Designing a small helical binder for anti-sigma F factor

The binding site on anti-sigma F factor from Bacillota sets exposed hydrophobic side chains beside acidic and basic ones. A binder has to cover the oily surface without stripping water from charges that it cannot pair. All structures and outcomes here were computed by prediction, and none was measured in an experiment.

The target sequence was: MKTNQINLTFSSIPENVGITRLLIASVGAQLDLPLNDIEELKVAVSEAVSNAIIHGYQNNPHHIVYLDLDISNNTLKIIVTDEGCGIPNIEQAMQPAYSTDPERMGLGFVFMQSFMDELQVESTLEVGTTVTMIKHLKQTPISSH

The starting binder, 63 residues long, was: PPSIEEIKKAVVEVSLAIDLGRSPEEMEELFRRLRKIIEESDYGPHLRDHLADFRRRYEKRKQ

Backbone model:
Amino acid sequence: MKTNQINLTFSSIPENVGITRLLIASVGAQLDLPLNDIEELKVAVSEAVSNAIIHGYQNNPHHIVYLDLDISNNTLKIIVTDEGCGIPNIEQAMQPAYSTDPERMGLGFVFMQSFMDELQVESTLEVGTTVTMIKHLKQTPISSH
Amino acid sequence: PPSIEEIKKAVVEVSLAIDLGRSPEEMEELFRRLRKIIEESDYGPHLRDHLADFRRRYEKRKQ
């Protein structure tokens, strides 16, 4: 049973998406996850951080993104928080083809939902958005003879 | 049009290939496949953002 807790804050600049990918790669390796699973995690987290920077902060580089990572109870939990403009209609924003605008978030949420076991999005206009991603870690394969 | 599953696989495959340092020939093939998915997909704008990001990461890795 592995446990860990990492709390990271960083400026809302595109270069820091790369730093979060490095973090996820390191954590995934520590957990001995398959390379494909690690890559899925990196994509999901990159989508969440990019949403904070691009949509939450409107590409303004003078804000802070918060990333909290917890490993406990055989569960990897990753929380990405911004204090940006918020999402007025979460249900619509989570639909994959809602808008053709490059700034829309729908496909990113679909990736997060598909790659994670659980996804929660909480958002309040002018307060910010919190994205919670949960992956249940498998200890042993289930016999399937 | 490509399914969501096909799109996810293509995105993950390119991302992994960059990190593993696949050959330039392999990378160009993967970029070509991703561009084809973009052209056939309803998610063009979003996927073009991914492609641009992947190209920046790939070019930076080469330096």

The binder's first helix lay against the target's Glu39, Lys42, Phe111 and Phe115, while its third helix reached Arg21, Glu47 and Leu107. Each variant was made from the incumbent, the best design so far, and all mutations were in the binder.

Variant 1 changed His50, which hydrogen-bonded from the third helix to the target's Glu47, to Met. Relative to the incumbent, this strengthened the predicted association, and Met50 was kept. It packed against the target's Phe111, suggesting that covering this ring was worth more than the hydrogen bond.

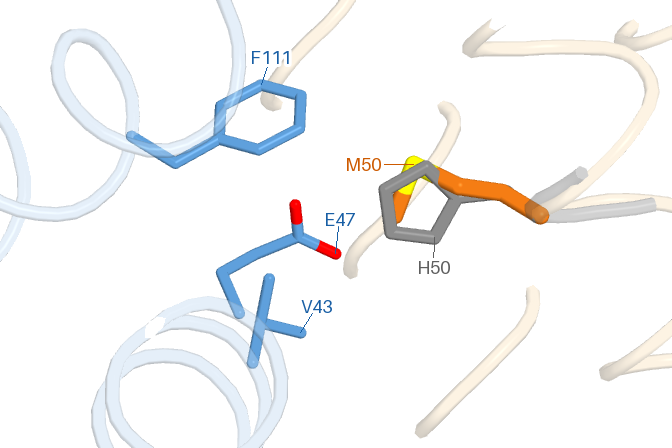
His50 to Met, with the old side chain gray, the new one orange, and the target's Val43, Glu47 and Phe111 blue. The close-ups each come from a single predicted structure, whose polar contacts are dashed; the description keeps to bonds found in a majority of the models.

Variant 2 changed Asp42, a loop residue with no steady partner, to Pro, and His46 to Tyr. In the third helix, His46 had touched the target's Leu107 and hydrogen-bonded to its Glu47 and Arg104 backbone. The pair seemed unfavorable to modelled binding. Pro42 found no partner, and Tyr46 lost the backbone bond, a possible cause.

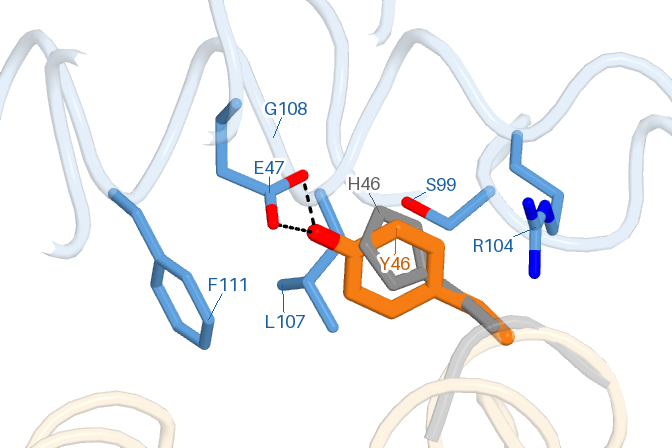
His46 to Tyr near the target's Glu47, Arg104 and Leu107.

Variant 3 changed Lys8 to Arg. This first-helix lysine had rested on the target's Phe111 and Phe115 and hydrogen-bonded to its Ser114. Predicted binding dropped. Arg8 gained a salt bridge to the target's Glu40 but left Phe111, so an ion pair apparently did not repay the lost packing.

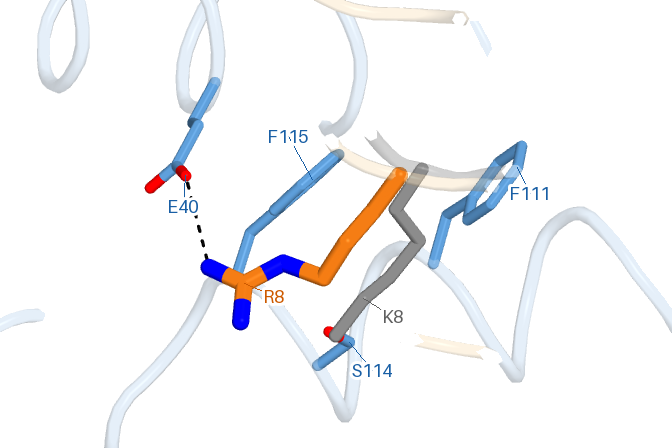
Lys8 to Arg near the target's Glu40, Phe111, Ser114 and Phe115.

Variant 4 changed Leu16, which leaned from the first helix on the target's Glu39, to Arg. The model estimated that this diminished binding. Arg16 still touched that glutamate but formed no salt bridge, a reminder that neighboring opposite charges need not pair.

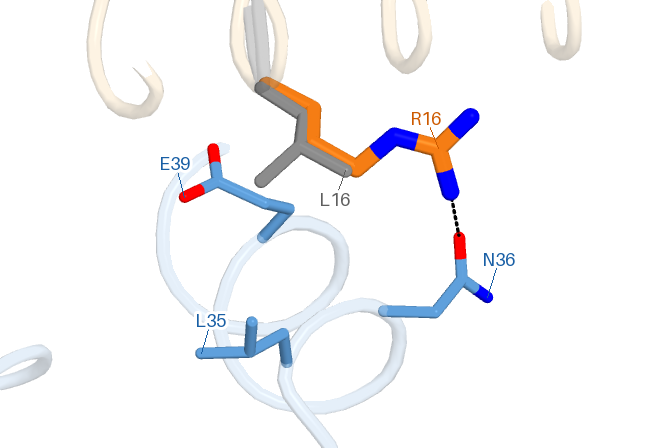
Leu16 to Arg near the target's Leu35, Asn36 and Glu39.

Variant 5 combined Lys8 to Arg, beside the target's phenylalanines, with Leu20 to Phe, where the first helix grazed the target's Leu35. Together they weakened the predicted association. Phe20 settled against Leu35, but Arg8 again left Phe111, and the added packing may not have covered that cost.

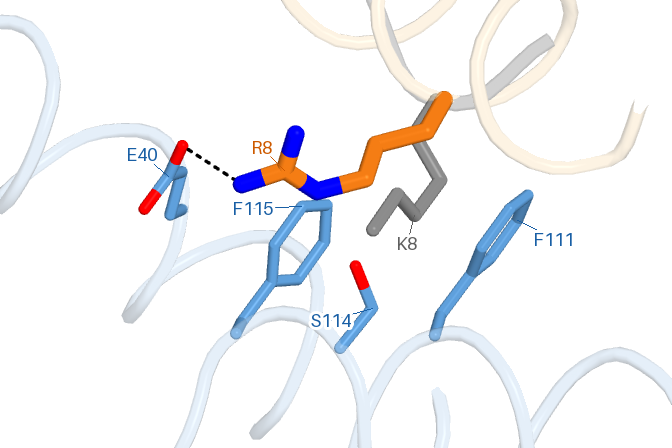
Lys8 to Arg with the target's Glu40, Phe111, Ser114 and Phe115.

Variant 6 changed Met50, which lay on the target's Phe111, to Ile. This appeared unfavorable to computed binding. Ile50 only brushed the target's Glu47 and Phe111. Both side chains are hydrophobic, but the shorter, branched one probably lacked the reach.

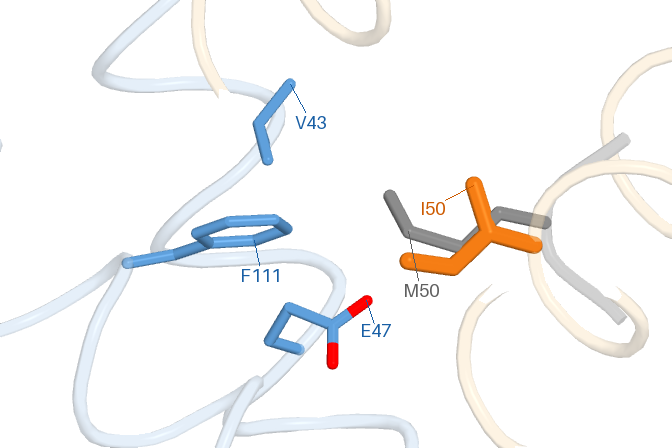
Met50 to Ile near the target's Val43, Glu47 and Phe111.

Variant 7 changed Ile4 to Gln and Asp19 to Asn, at opposite ends of the first helix. Ile4 had touched the target's Val110, and Asp19 had formed a salt bridge with its Lys42. Predicted binding fell sharply, and no reliable pose emerged. Losing either the nonpolar side chain or the charge could have been responsible.

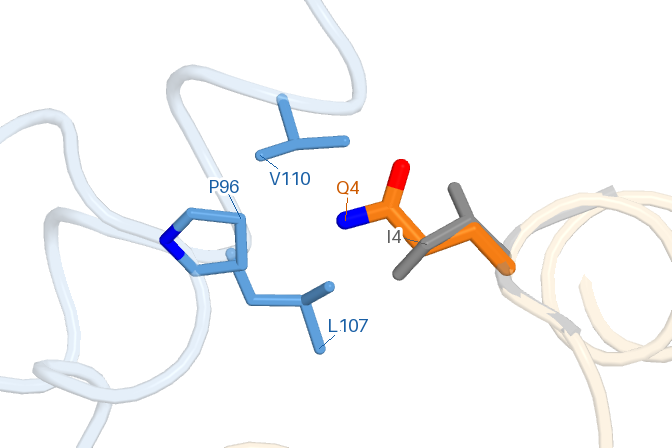
Ile4 to Gln, laid onto the earlier design's pose, near the target's Pro96, Leu107 and Val110.

Variant 8 changed Lys8 to Met and returned Met50 to His, altering two residues that touched the target's Phe111. The model estimated greatly diminished binding and could not place the binder with confidence. Undoing the earlier gain at position 50 probably contributed, but the share due to Met8 remained unknown.

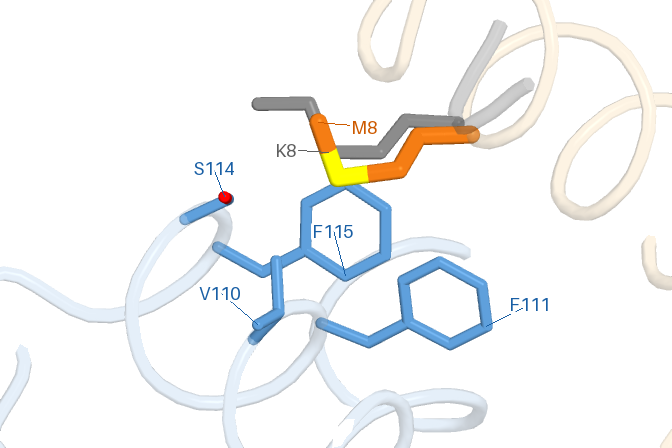
Lys8 to Met near the target's Phe111, Ser114 and Phe115.

Variant 9 changed Val11, which met the target's Val43 from the middle of the first helix, to Phe. This greatly weakened the predicted association. There was no dependable pose to inspect, though a large ring may simply not have fitted between the helices.

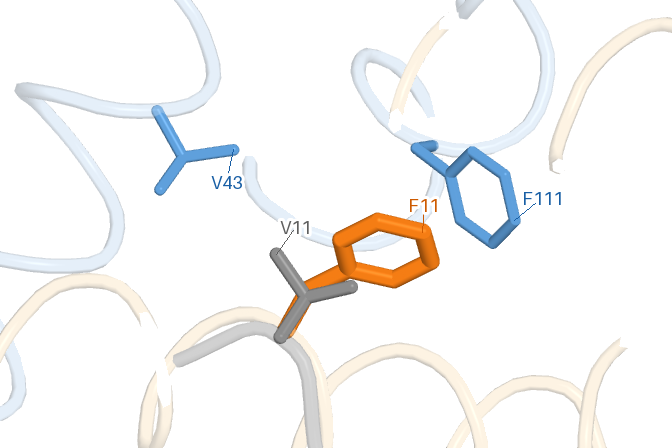
Val11 to Phe near the target's Val43 and Phe111.

Variant 10 changed Leu20 to Glu and Arg57 to Lys. Leu20 had skimmed the target's Leu35, while Arg57, in the third helix, lay against its Arg21. The pair seemed strongly unfavorable to modelled binding, and the pose was uncertain. An added acid near an acidic target helix was one plausible cause, but neither mutation was tested alone.

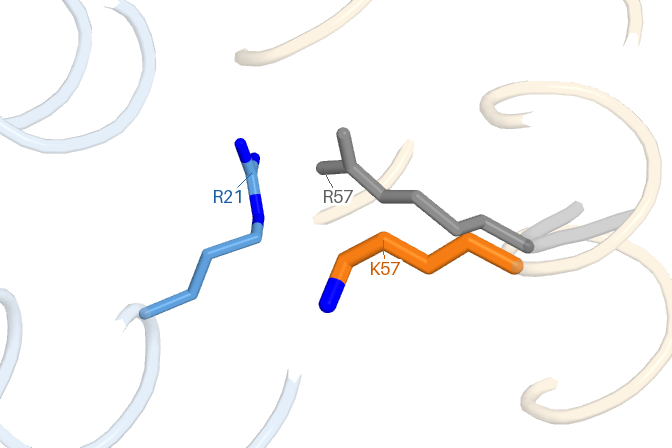
Arg57 to Lys near the target's Arg21.

Variant 11 changed Arg57 to Ala, removing a positive charge near the target's Arg21 and Lys42. Predicted binding declined. Ala57 made no lasting contact, and the binder's Val12 slipped off the target's Glu40. Arginines can stack despite their like charges, and that packing may have outweighed the repulsion.

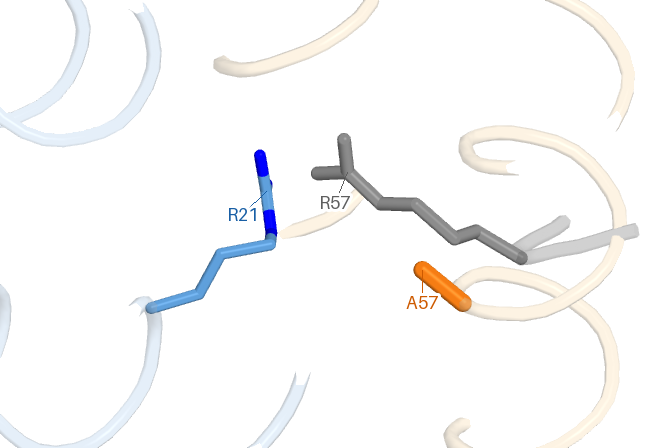
Arg57 to Ala near the target's Arg21.

Variant 12 changed Asp19, partner of the target's Lys42, to Glu, and His46, partner of its Glu47 and Arg104, to Asn. The model estimated reduced binding. Glu19 preserved the salt bridge, whereas Asn46 kept the backbone bond to Arg104 but lost Glu47. That pointed toward position 46 without clearing the longer acid.

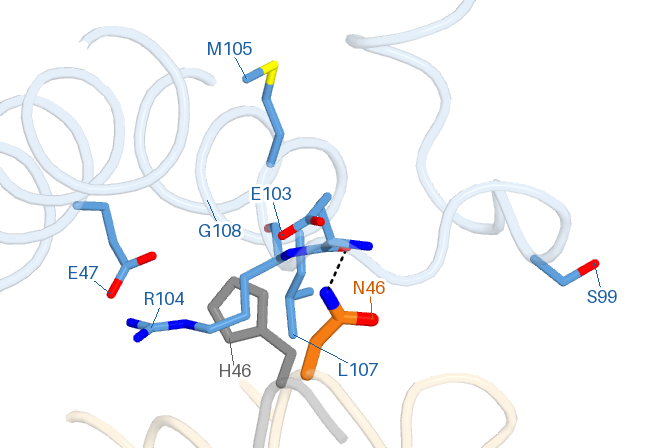
His46 to Asn near the target's Glu47, Arg104 and Leu107.

Variant 13 changed His46 to Tyr alone, at the position linking the target's Glu47 and Arg104. The predicted association weakened. Tyr46 hydrogen-bonded to the target's Glu47 and Gly108 backbone but let go of Arg104. Neither Tyr nor Asn had reproduced histidine's link, suggesting that its compact ring, with two nitrogens, suited the spacing.

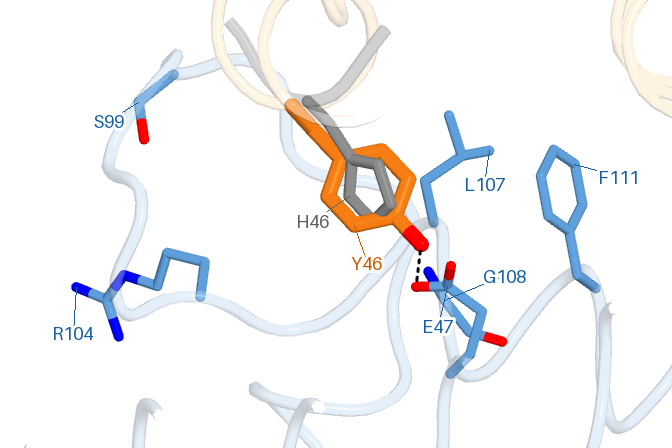
His46 to Tyr near the target's Glu47, Arg104 and Gly108.

Variant 14 changed Ile18 to Val in the first helix and Asp42 to Pro in the loop, where neither residue had a persistent target contact. The pair seemed favorable to modelled binding, and both joined Met50 in the incumbent. Val18 made no steady contact, while Pro42 packed against the target's Tyr98 and may have stiffened the loop. Neither could be credited alone, particularly as Pro42 had also appeared in the losing variant 2.

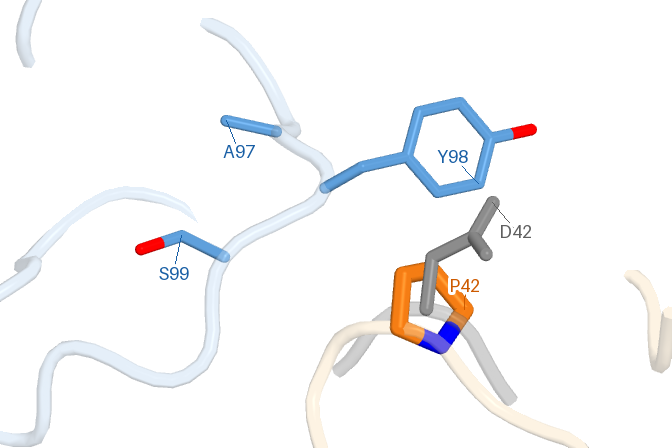
Asp42 to Pro near the target's Ala97, Tyr98 and Ser99.

Variant 15 changed Asp19, which paired with the target's Lys42 while sitting close to its Glu39, to His. Predicted binding dropped steeply, leaving no trustworthy pose. A mostly neutral histidine would ease repulsion from the glutamate, but attraction to the lysine probably mattered more.

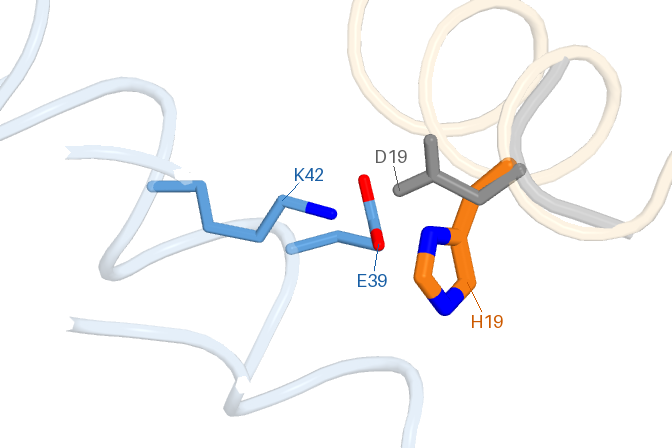
Asp19 to His, laid onto the earlier design's pose, near the target's Glu39 and Lys42.

Variant 16 changed Lys8, still touching the target's Phe111, Ser114 and Phe115, to Pro. The model estimated that this boosted binding, and Pro8 was kept. It gave up the hydrogen bond to Ser114 but retained the packing, including the Phe111 contact that arginine had lost. Elsewhere, the binder's Ile4 gained the target's Pro96, its Val12 and Ser15 packed on Glu39, and its Val11 left Val43. Proline usually strains a helix, but here its compact nonpolar ring may have let the helix reseat.

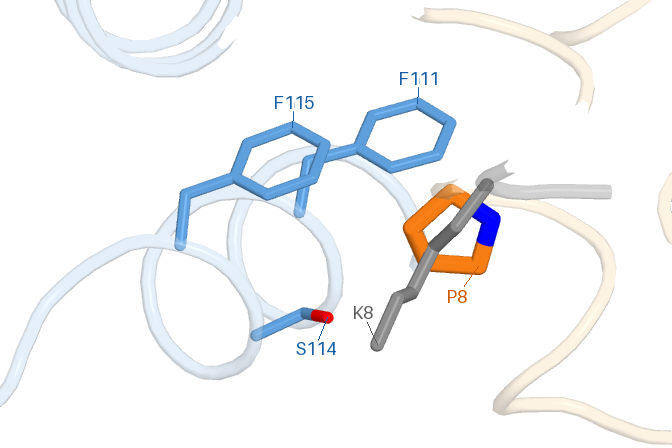
Lys8 to Pro near the target's Phe111, Ser114 and Phe115.

Variant 17 changed Asp19, still bridged to the target's Lys42, to Trp. Relative to the incumbent, this greatly weakened the predicted association. Trp19 lay against the target's Glu39, but the salt bridge was gone, and added bulk was apparently no substitute for charge.

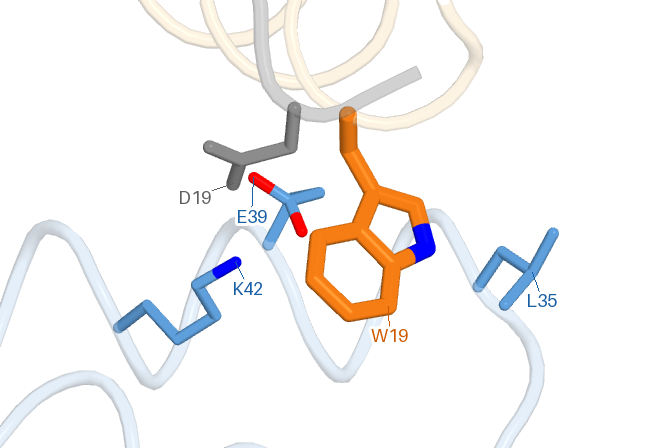
Asp19 to Trp near the target's Leu35, Glu39 and Lys42.

The best design was variant 16, carrying Lys8 to Pro, Ile18 to Val, Asp42 to Pro and His50 to Met. It was predicted to bind far better than the start, with a confidently modelled interface.

Its sequence was: PPSIEEIPKAVVEVSLAVDLGRSPEEMEELFRRLRKIIEESPYGPHLRDMLADFRRRYEKRKQ

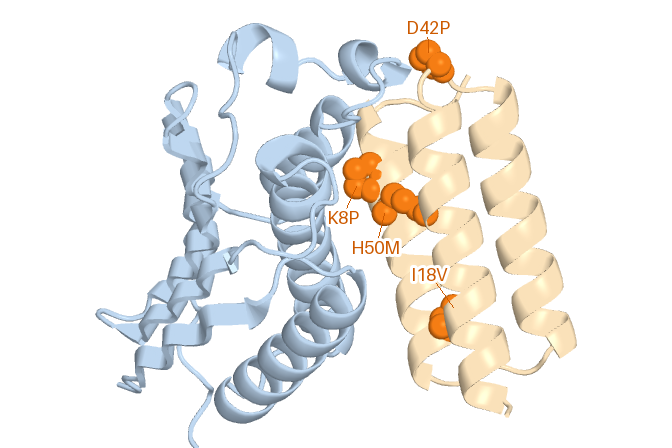
The final complex, with the target pale blue, the binder pale orange, and side chains that differ from the start as orange spheres.

Overall, the predictions favored nonpolar cover for the target's Phe111 and Phe115, supplied by the binder's Ile7, Pro8, Val11, Val12 and Met50, with its Ile4, Tyr43 and Leu47 extending the patch over the target's Val110 and Leu107. Shape appeared to matter: compact at position 8, small at 11, and long and flexible at 50. Val18 and Pro42 were favored as a pair, although the final contacts did not explain why.

Around that patch, the predictions favored the binder's Asp19 facing the target's Lys42, its His46 linking Glu47 to the Arg104 backbone, and its Arg57 lying along Arg21. They argued against arginine at binder positions 8 and 16, a bulky ring at 11, removing the acid at 19, replacing histidine at 46 and trimming 57 to alanine.